Target: the glutaredoxin subunit of class Ib ribonucleoside-diphosphate reductase from Paenibacillaceae, possibly just one domain of it.

Target sequence: MSIKVYWREHCSQCKSVIEYFEEKKLPVDTIDVTYDQDKFQEMLSLGGIATPLIVIGEHVIHSFDRQKLDRMLEGVH

Starting nanobody, numbered sequentially along the chain: QVQLQESGGGLVQPGGSLRLSCAASGRSSNIHAMGWFRQAPGKGREFVASIGIITGRTDYTDSVKGRFTISRDNAKNTMYLQMNNLKPEDTATYYCARLERIYPDNSPENYNHWGQGTQVTVSS

Backbone model:
């Protein structure tokens, strides 16, 4: 199962999301869209209009919610 | 494509200090952290320190805690390692490295891009 986080500079919620995943010690692709038009378009194609965008498998999460993320990750080894 | 260049190595007496620099050029959107590794002759690359690009969170191997400080200047796209109270056992080639993903450990196999290395020699 893959986990991706799309983030940008000057995004305080993005810092919180990255800190959460560092705490969980899970492999996560961290994608900086600040200056990369291709990666920004990739984010938009997933329905993400703002950072952070969190993608866990097929699920797209548009905001940081620790309880929701904890619940989603319970079935991940 | 990302390129990394270390500088600041040299010969120093025990108890001395050095400051290593790692300048990054080029851009890649996959970025999580940068780190320093070192390799003594006949040994594998050993994790020294890392700093998270977004978070600023630092991590150090036990043998350097309290003596080494990792930092980053976002404006210059440069990472630093301040090494104080140097010991002969710190003698090694020091490499900067770039990590594109969060991983559970600091294994060198997790890092995607490497500099060419700079020599640090601590000898009386």
């Amino acid at each position: 199962m893959s986990i991706k986080v799309y983030w940008r500079e000057h995004c305080s919620q993005c810092k919180s999301v990255i800190e959460y995943f560092e705490e969980k010690k899970l492999p996560v692709d961290t994608i900086d869209v600040t200056y990369d038009q291709d990666k920004f378009q990739e984010m938009l194609s997933l329905g993400g209009i703002a950072t952070p965008l969190i993608v866990i498998g097929e699920h797209v999460i548009h905001s940081f919610d620790r309880q929701k993320l904890d619940r989603m990750l319970e079935g991940v080894h | 494509q990302v390129q990394l260049q270390e500088s600041g190595g040299g010969l120093v007496q025990p108890g001395g200090s050095l400051r290593l620099s790692c300048a990054a050029s080029g851009r890649s959107s996959n970025i999580h952290a940068m780190g320093w590794f070192r390799q003594a002759p006949g040994k594998g690359r050993e994790f020294v320190a890392s700093i998270g690009i977004i978070t600023g969170r630092t991590d150090y191997t036990d043998s350097v805690k309290g003596r080494f400080t990792i930092s980053r200047d976002n404006a210059k796209n440069t990472m630093y390692l301040q090494m104080n109270n140097l010991k002969p056992e710190d003698t090694a080639t020091y490499y900067c490295a770039r990590l594109e993903r969060i991983y559970p450990d600091n294994s060198p196999e997790n890092y995607n891009h490497w500099g060419q290395g700079t020599q640090v020699t601590v000898s009386s």

Nothing here was measured in a lab; the structures and outcomes are all computer predictions.

## Mutant 1: p.Thr55Ser

The binder's Thr55, in CDR2, rests against Ile18 and Glu19 on a target helix. With serine there, the design ranks about the same, so the starting sequence remains the running best. Ser55 gives up that packing and hydrogen bonds to target Glu22, while binder His32 loses its own hydrogen bond to that glutamate. The gain and the losses may simply cancel.

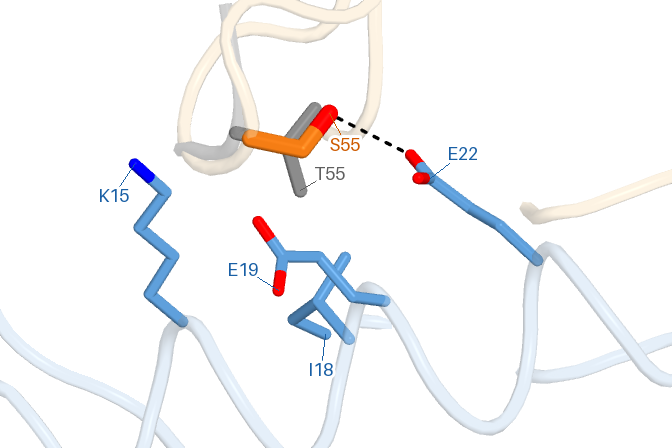
p.Thr55Ser beside target Lys15, Ile18, Glu19 and Glu22, with the old side chain in gray, the new one in orange and target residues in blue. These views use one predicted model apiece and draw its polar contacts as dashes; the text goes by what most predictions agree on, which may be fewer bonds.

## Mutant 2: p.Ile54Val

Next door in CDR2, Ile54 touches the target's strand residue Trp7 and helix residues Cys14, Lys15 and Ile18. Valine outperforms it in silico, and this mutant becomes the running best.

Val54 keeps all of those neighbours except Cys14. Elsewhere, binder His32 gains a backbone hydrogen bond to target Thr30, and binder Arg27 leaves target Tyr35. Valine is still branched and hydrophobic but one carbon smaller, which may let the loop settle more comfortably between strand and helix.

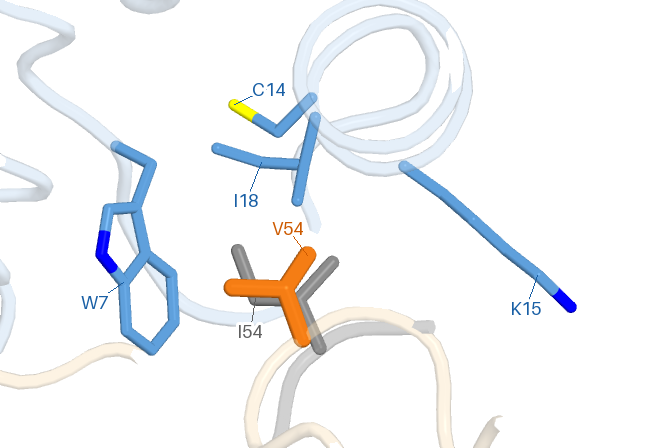
p.Ile54Val with target Trp7, Cys14, Lys15 and Ile18.

## Mutant 3: p.Ile31Lys

In CDR1, the binder's Ile31 uses its backbone to hydrogen bond with Thr30 on a target strand. Putting lysine here gives a predicted loss.

Lys31 preserves that bonding and even adds a salt bridge to target Asp32, although binder His32 loses its bond to Thr30. An exposed salt bridge often earns little because water competes for both charges, and it may not make up for the way isoleucine shapes the loop.

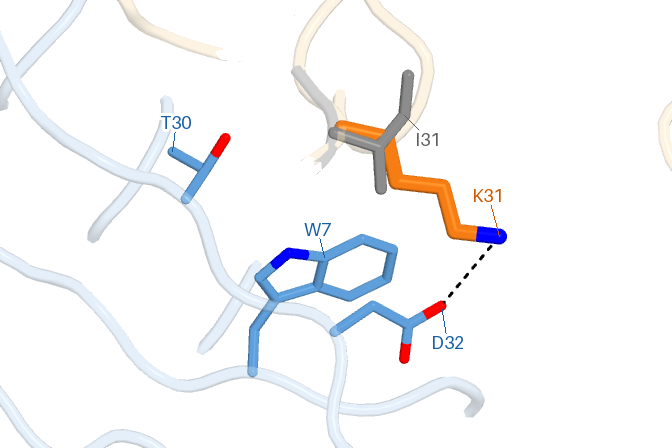
p.Ile31Lys with target Trp7, Thr30 and Asp32.

## Mutant 4: p.Ile31Thr

The same Ile31, with its backbone paired to target Thr30, now becomes the smaller, polar threonine. The mutant ranks worse than the running best.

Thr31 only grazes target Trp7 and Thr30. Binder Ser29 also loses a hydrogen bond to the backbone of target Asp32, and binder His32 loses its bond to Thr30. Threonine branches at the beta carbon just as isoleucine does, so branching alone seems insufficient, and hydrophobic bulk probably matters too.

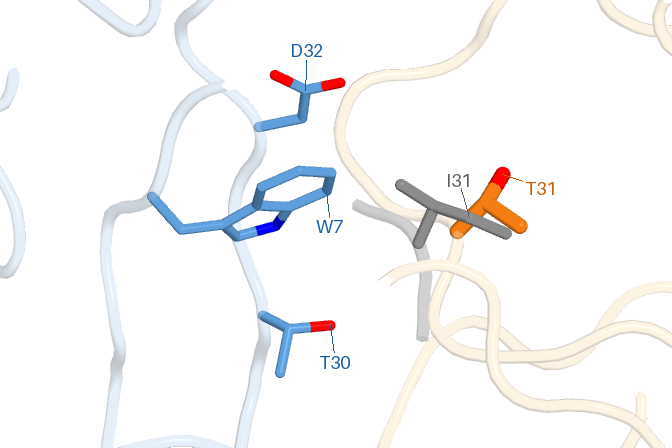
p.Ile31Thr with target Trp7, Thr30 and Asp32.

## Mutant 5: p.Ile102Met

Ile102 in CDR3 nestles among target Phe21, Glu22, Val28 and Thr30, and pairs its backbone with Val28. The methionine version is a poorer predicted binder.

Met102 keeps the backbone pairing and most of the packing but no longer touches Thr30. Binder His32 loses its hydrogen bonds to both Glu22 and Thr30. A long, flexible side chain likely fills this hollow between helix and strand less snugly than a compact, branched one.

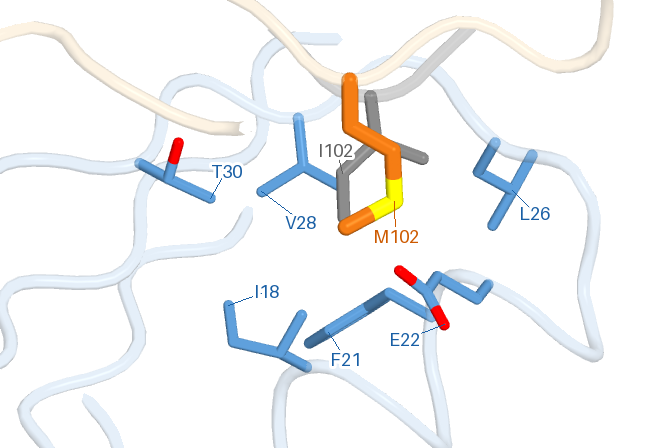
p.Ile102Met with target Ile18, Phe21, Glu22, Leu26, Val28 and Thr30.

## Mutant 6: p.Arg27Phe + p.Ile31Leu

Both substitutions fall in CDR1, where Arg27 has no lasting target contact in the running best and Ile31 bonds through its backbone to target Thr30. Together they underperform in silico.

Phe27 finds no steady partner either, Leu31 retains the backbone bonding, and binder Ser29 picks up contact with target Lys39. These contacts don't explain the loss, and neither substitution can be singled out.

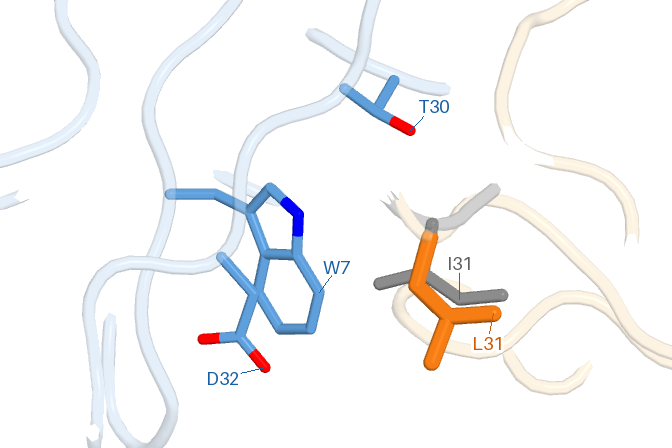
p.Ile31Leu with target Trp7, Thr30 and Asp32.

## Mutant 7: p.Arg57Asn + p.Ile102Ser

Arg57 in CDR2 forms a salt bridge with target Glu22, and Ile102 in CDR3 fills the hollow by target Phe21 and Val28. Replacing both is predicted to weaken binding.

Asn57 hydrogen bonds to target Glu19 instead. Ser102 bonds to the backbone of target Leu26 and Val28, but the hydrophobic packing is gone. Binder Arg101 and Pro104 also slip off target Pro27 and Lys25, respectively. New hydrogen bonds are plausibly a poor trade for a filled hollow and a charge pair, though each substitution's share is unknown.

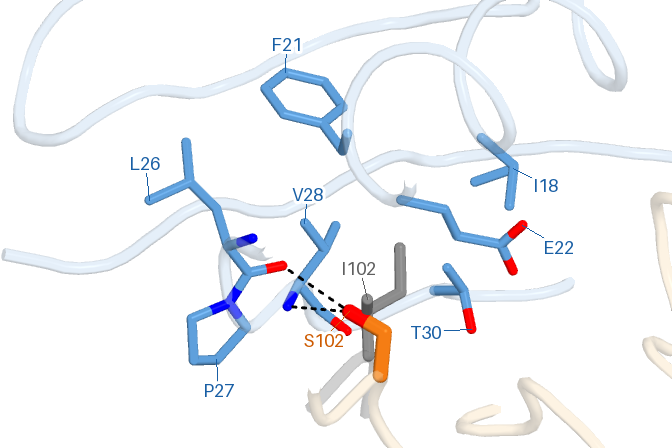
p.Ile102Ser with target Ile18, Phe21, Glu22, Leu26, Pro27, Val28 and Thr30.

## Mutant 8: p.Ser29Tyr

Ser29 in CDR1 pairs backbones with target Asp32, and its hydroxyl bonds to both the Asp32 backbone and Asp36 in a target loop. With tyrosine, the design ranks worse.

Tyr29 holds the backbone pairing and leans on target Lys39, but loses the hydroxyl's bonds and the contact with Asp36. Binder Arg57 gains a salt bridge to target Glu19, which does not rescue the mutant. The ring is probably too large to tuck in beside Asp36.

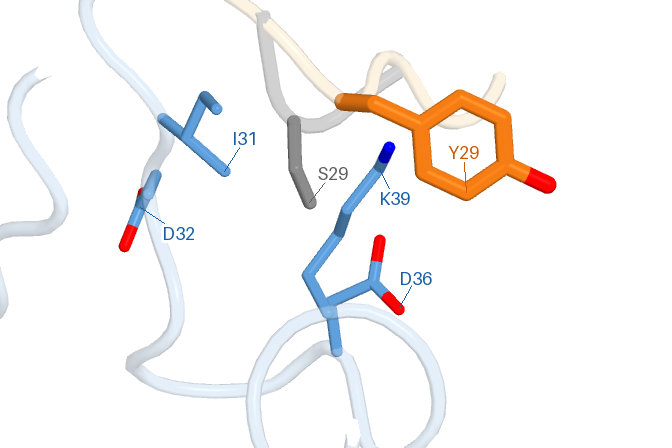
p.Ser29Tyr with target Ile31, Asp32, Asp36 and Lys39.

## Mutant 9: p.Thr55Ser

This repeats the first substitution, now alongside Val54, with Thr55 still lying against target Ile18 and Glu19. This time it brings a predicted gain and joins the running best.

Ser55 again hydrogen bonds to target Glu22. Binder His32 loses its bonds to Glu22 and Thr30, and binder Arg57 loses its salt bridge to Glu22, so the contacts alone don't account for the improvement. Perhaps serine sits better once its neighbour is smaller.

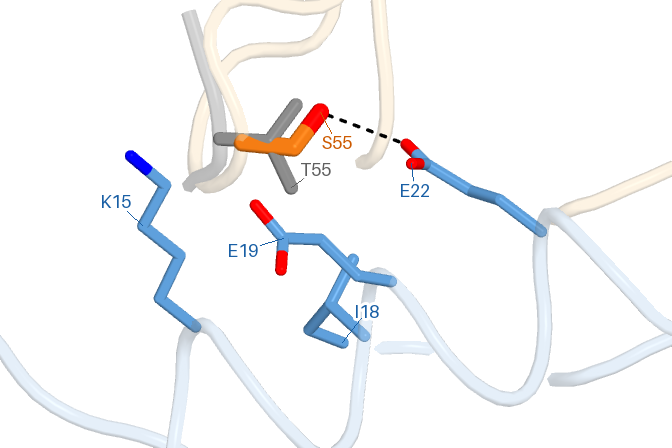
p.Thr55Ser with target Lys15, Ile18, Glu19 and Glu22.

## Mutant 10: p.Val54Phe

The binder's Val54 sits against target Trp7, Lys15 and Ile18. Swapping in phenylalanine causes a large predicted loss.

The nanobody can no longer be placed reliably on the target, so there are no new contacts to interpret. Given the earlier preference for valine over isoleucine, the likely problem is too little room for an aromatic ring.

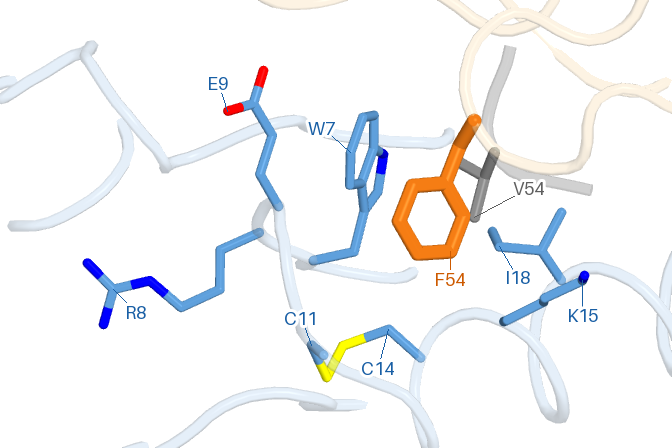
p.Val54Phe with target Trp7, Arg8, Glu9, Cys11, Cys14, Lys15 and Ile18.

## Mutant 11: p.Ser29Pro + p.Glu100Asp

Ser29 in CDR1 hydrogen bonds to target Asp32 and Asp36, while Glu100 in CDR3 has a backbone hydrogen bond to target Thr30. The double mutant is a better predicted binder, and both substitutions are carried forward.

Pro29 keeps the backbone pairing with Asp32 and nestles against target Asp36 and Lys39. Asp100 only brushes Thr30. Proline may stiffen CDR1 in a useful shape, and the shorter acid may keep its charge farther from an acidic stretch of the target, but the credit cannot be divided.

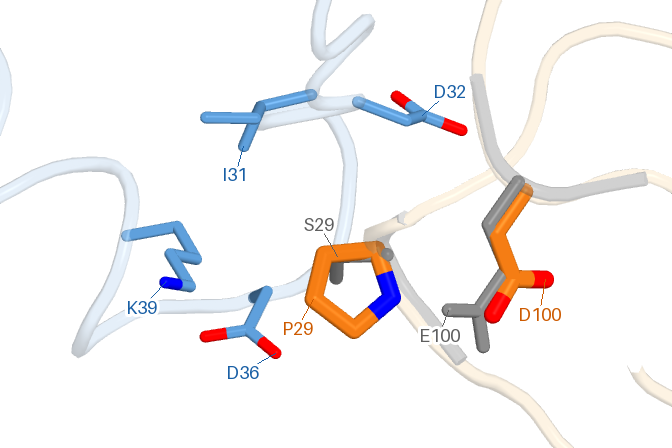
p.Ser29Pro + p.Glu100Asp, with target Ile31, Asp32, Asp36 and Lys39 drawn.

## Mutant 12: p.Asn112Asp

Asn112 lies late in CDR3 and makes no regular contact with the target. The aspartate mutant ranks far worse than the running best.

Asp112 stays clear of the target too, and the only contact lost is between binder Pro29 and target Asp36. That hardly explains so large a drop. The added charge might disturb the fold of CDR3 or be unwelcome facing an acid-rich surface.

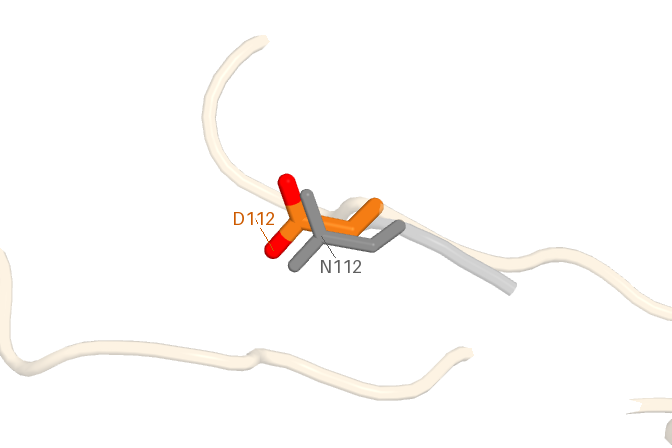
p.Asn112Asp, with no target residue close enough to be drawn.

## Mutant 13: p.Pro29Asn

The binder's Pro29 pairs its backbone with target Asp32 and contacts Asp36 and Lys39. Asparagine in its place is predicted to weaken binding sharply.

Asn29 merely skims target Ile31, Asp32 and Asp36, and the backbone pairing disappears. The binder's own Ile31 loses its backbone pairing with target Thr30, and binder Arg57 comes off target Glu22. Asparagine may favor a different loop shape, peeling CDR1 away from the target strand.

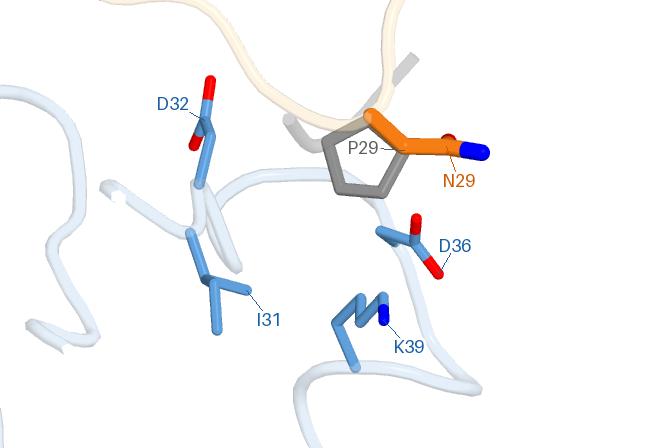
p.Pro29Asn with target Ile31, Asp32, Asp36 and Lys39.

## Mutant 14: p.Pro29Ser + p.Gly56Asp

Pro29, which sits by target Asp32, Asp36 and Lys39, returns to serine, while Gly56 in CDR2, which has no stable target contact, becomes aspartate. The combination underperforms in silico.

Ser29 recovers its hydrogen bonds to Asp32 and Asp36 but lacks the Lys39 contact, and Asp56 engages nothing steadily. The cost could come from losing proline's rigidity, from replacing a flexible glycine, or from adding an acid to the loop that faces target Glu19 and Glu22.

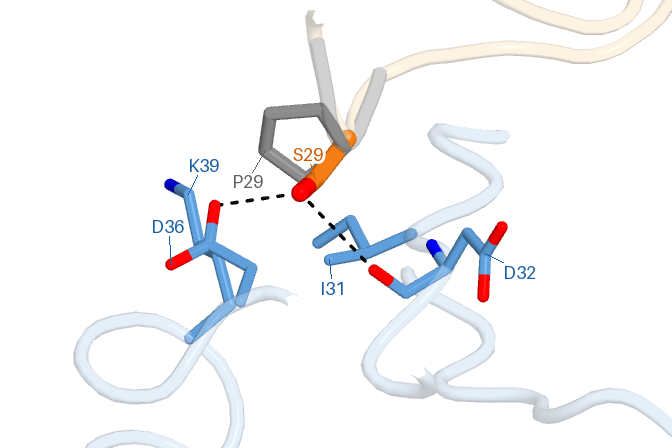
p.Pro29Ser with target Ile31, Asp32, Asp36 and Lys39.

## Mutant 15: p.Val54Ile

Val54, in contact with target Trp7, Lys15 and Ile18, goes back to the original isoleucine. The result is a far poorer predicted binder.

No dependable bound arrangement emerges. The preference for valine matches Mutant 2, but the gap is much wider, even though the starting design accommodated isoleucine. The substitutions adopted since then may have left less tolerance for an extra carbon.

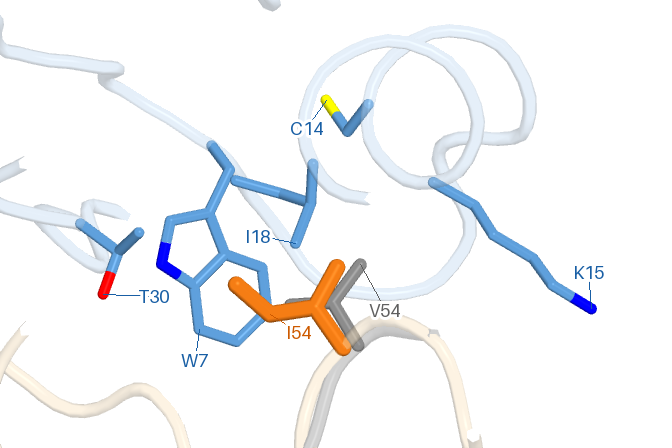
p.Val54Ile with target Trp7, Cys14, Lys15, Ile18 and Thr30.

## Mutant 16: p.Pro29Ser + p.Leu99Asn

Serine again replaces Pro29 beside target Asp32, Asp36 and Lys39, this time with a substitution at Leu99, a CDR3 residue without persistent target contact. The outcome is a predicted loss.

Ser29 bonds as it did in Mutant 14, Asn99 finds no steady partner, and binder His32 trades packing against target Glu22 for a hydrogen bond. Both losing serine reversions fit a preference for proline, but each has a second substitution, and Leu99 may help support CDR3.

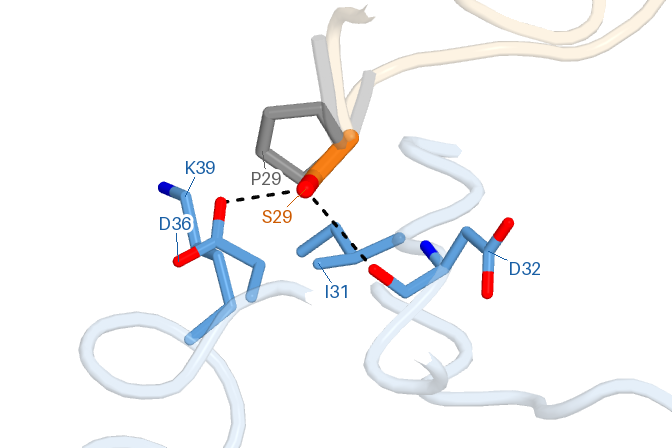
p.Pro29Ser with target Ile31, Asp32, Asp36 and Lys39.

## What this target wants

The best design overall is Mutant 11, carrying p.Ser29Pro + p.Ile54Val + p.Thr55Ser + p.Glu100Asp. It ranks far better than the start, with moderate confidence in its predicted interface.

Final sequence: QVQLQESGGGLVQPGGSLRLSCAASGRSPNIHAMGWFRQAPGKGREFVASIGIVSGRTDYTDSVKGRFTISRDNAKNTMYLQMNNLKPEDTATYYCARLDRIYPDNSPENYNHWGQGTQVTVSS

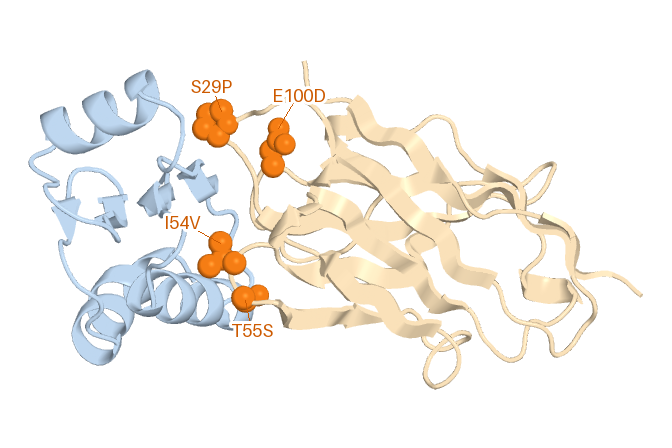
The whole final complex, with the target in pale blue, the binder in pale orange and side chains that differ from the start as orange spheres.

The predictions favor a binder that pairs its backbone along the target's Val28 to Asp32 stretch, using positions 102, 31 and 29. Isoleucine is preferred at 31, where lysine and threonine fare worse, and at 102, where it fills the hollow by target Phe21 and Val28 better than methionine. Position 29 does best with proline, adopted together with Asp100, and poorly with tyrosine or asparagine.

In CDR2, the predictions favor a small hydrophobic valine at 54 against target Trp7, Lys15 and Ile18, with a neighbouring serine at 55 bonding to target Glu22. Binder Arg101 forms a salt bridge with target Asp29, Ile53 touches target Trp7, and Pro104 touches target Lys25, though none of these was varied.

The main things to avoid are extra bulk at 54, substitutions that pull CDR1 off the target strand, and aspartate at 112, despite its distance from the target. Added salt bridges and hydrogen bonds do not reliably bring a predicted gain here; a close fit and intact backbone pairing appear to matter more.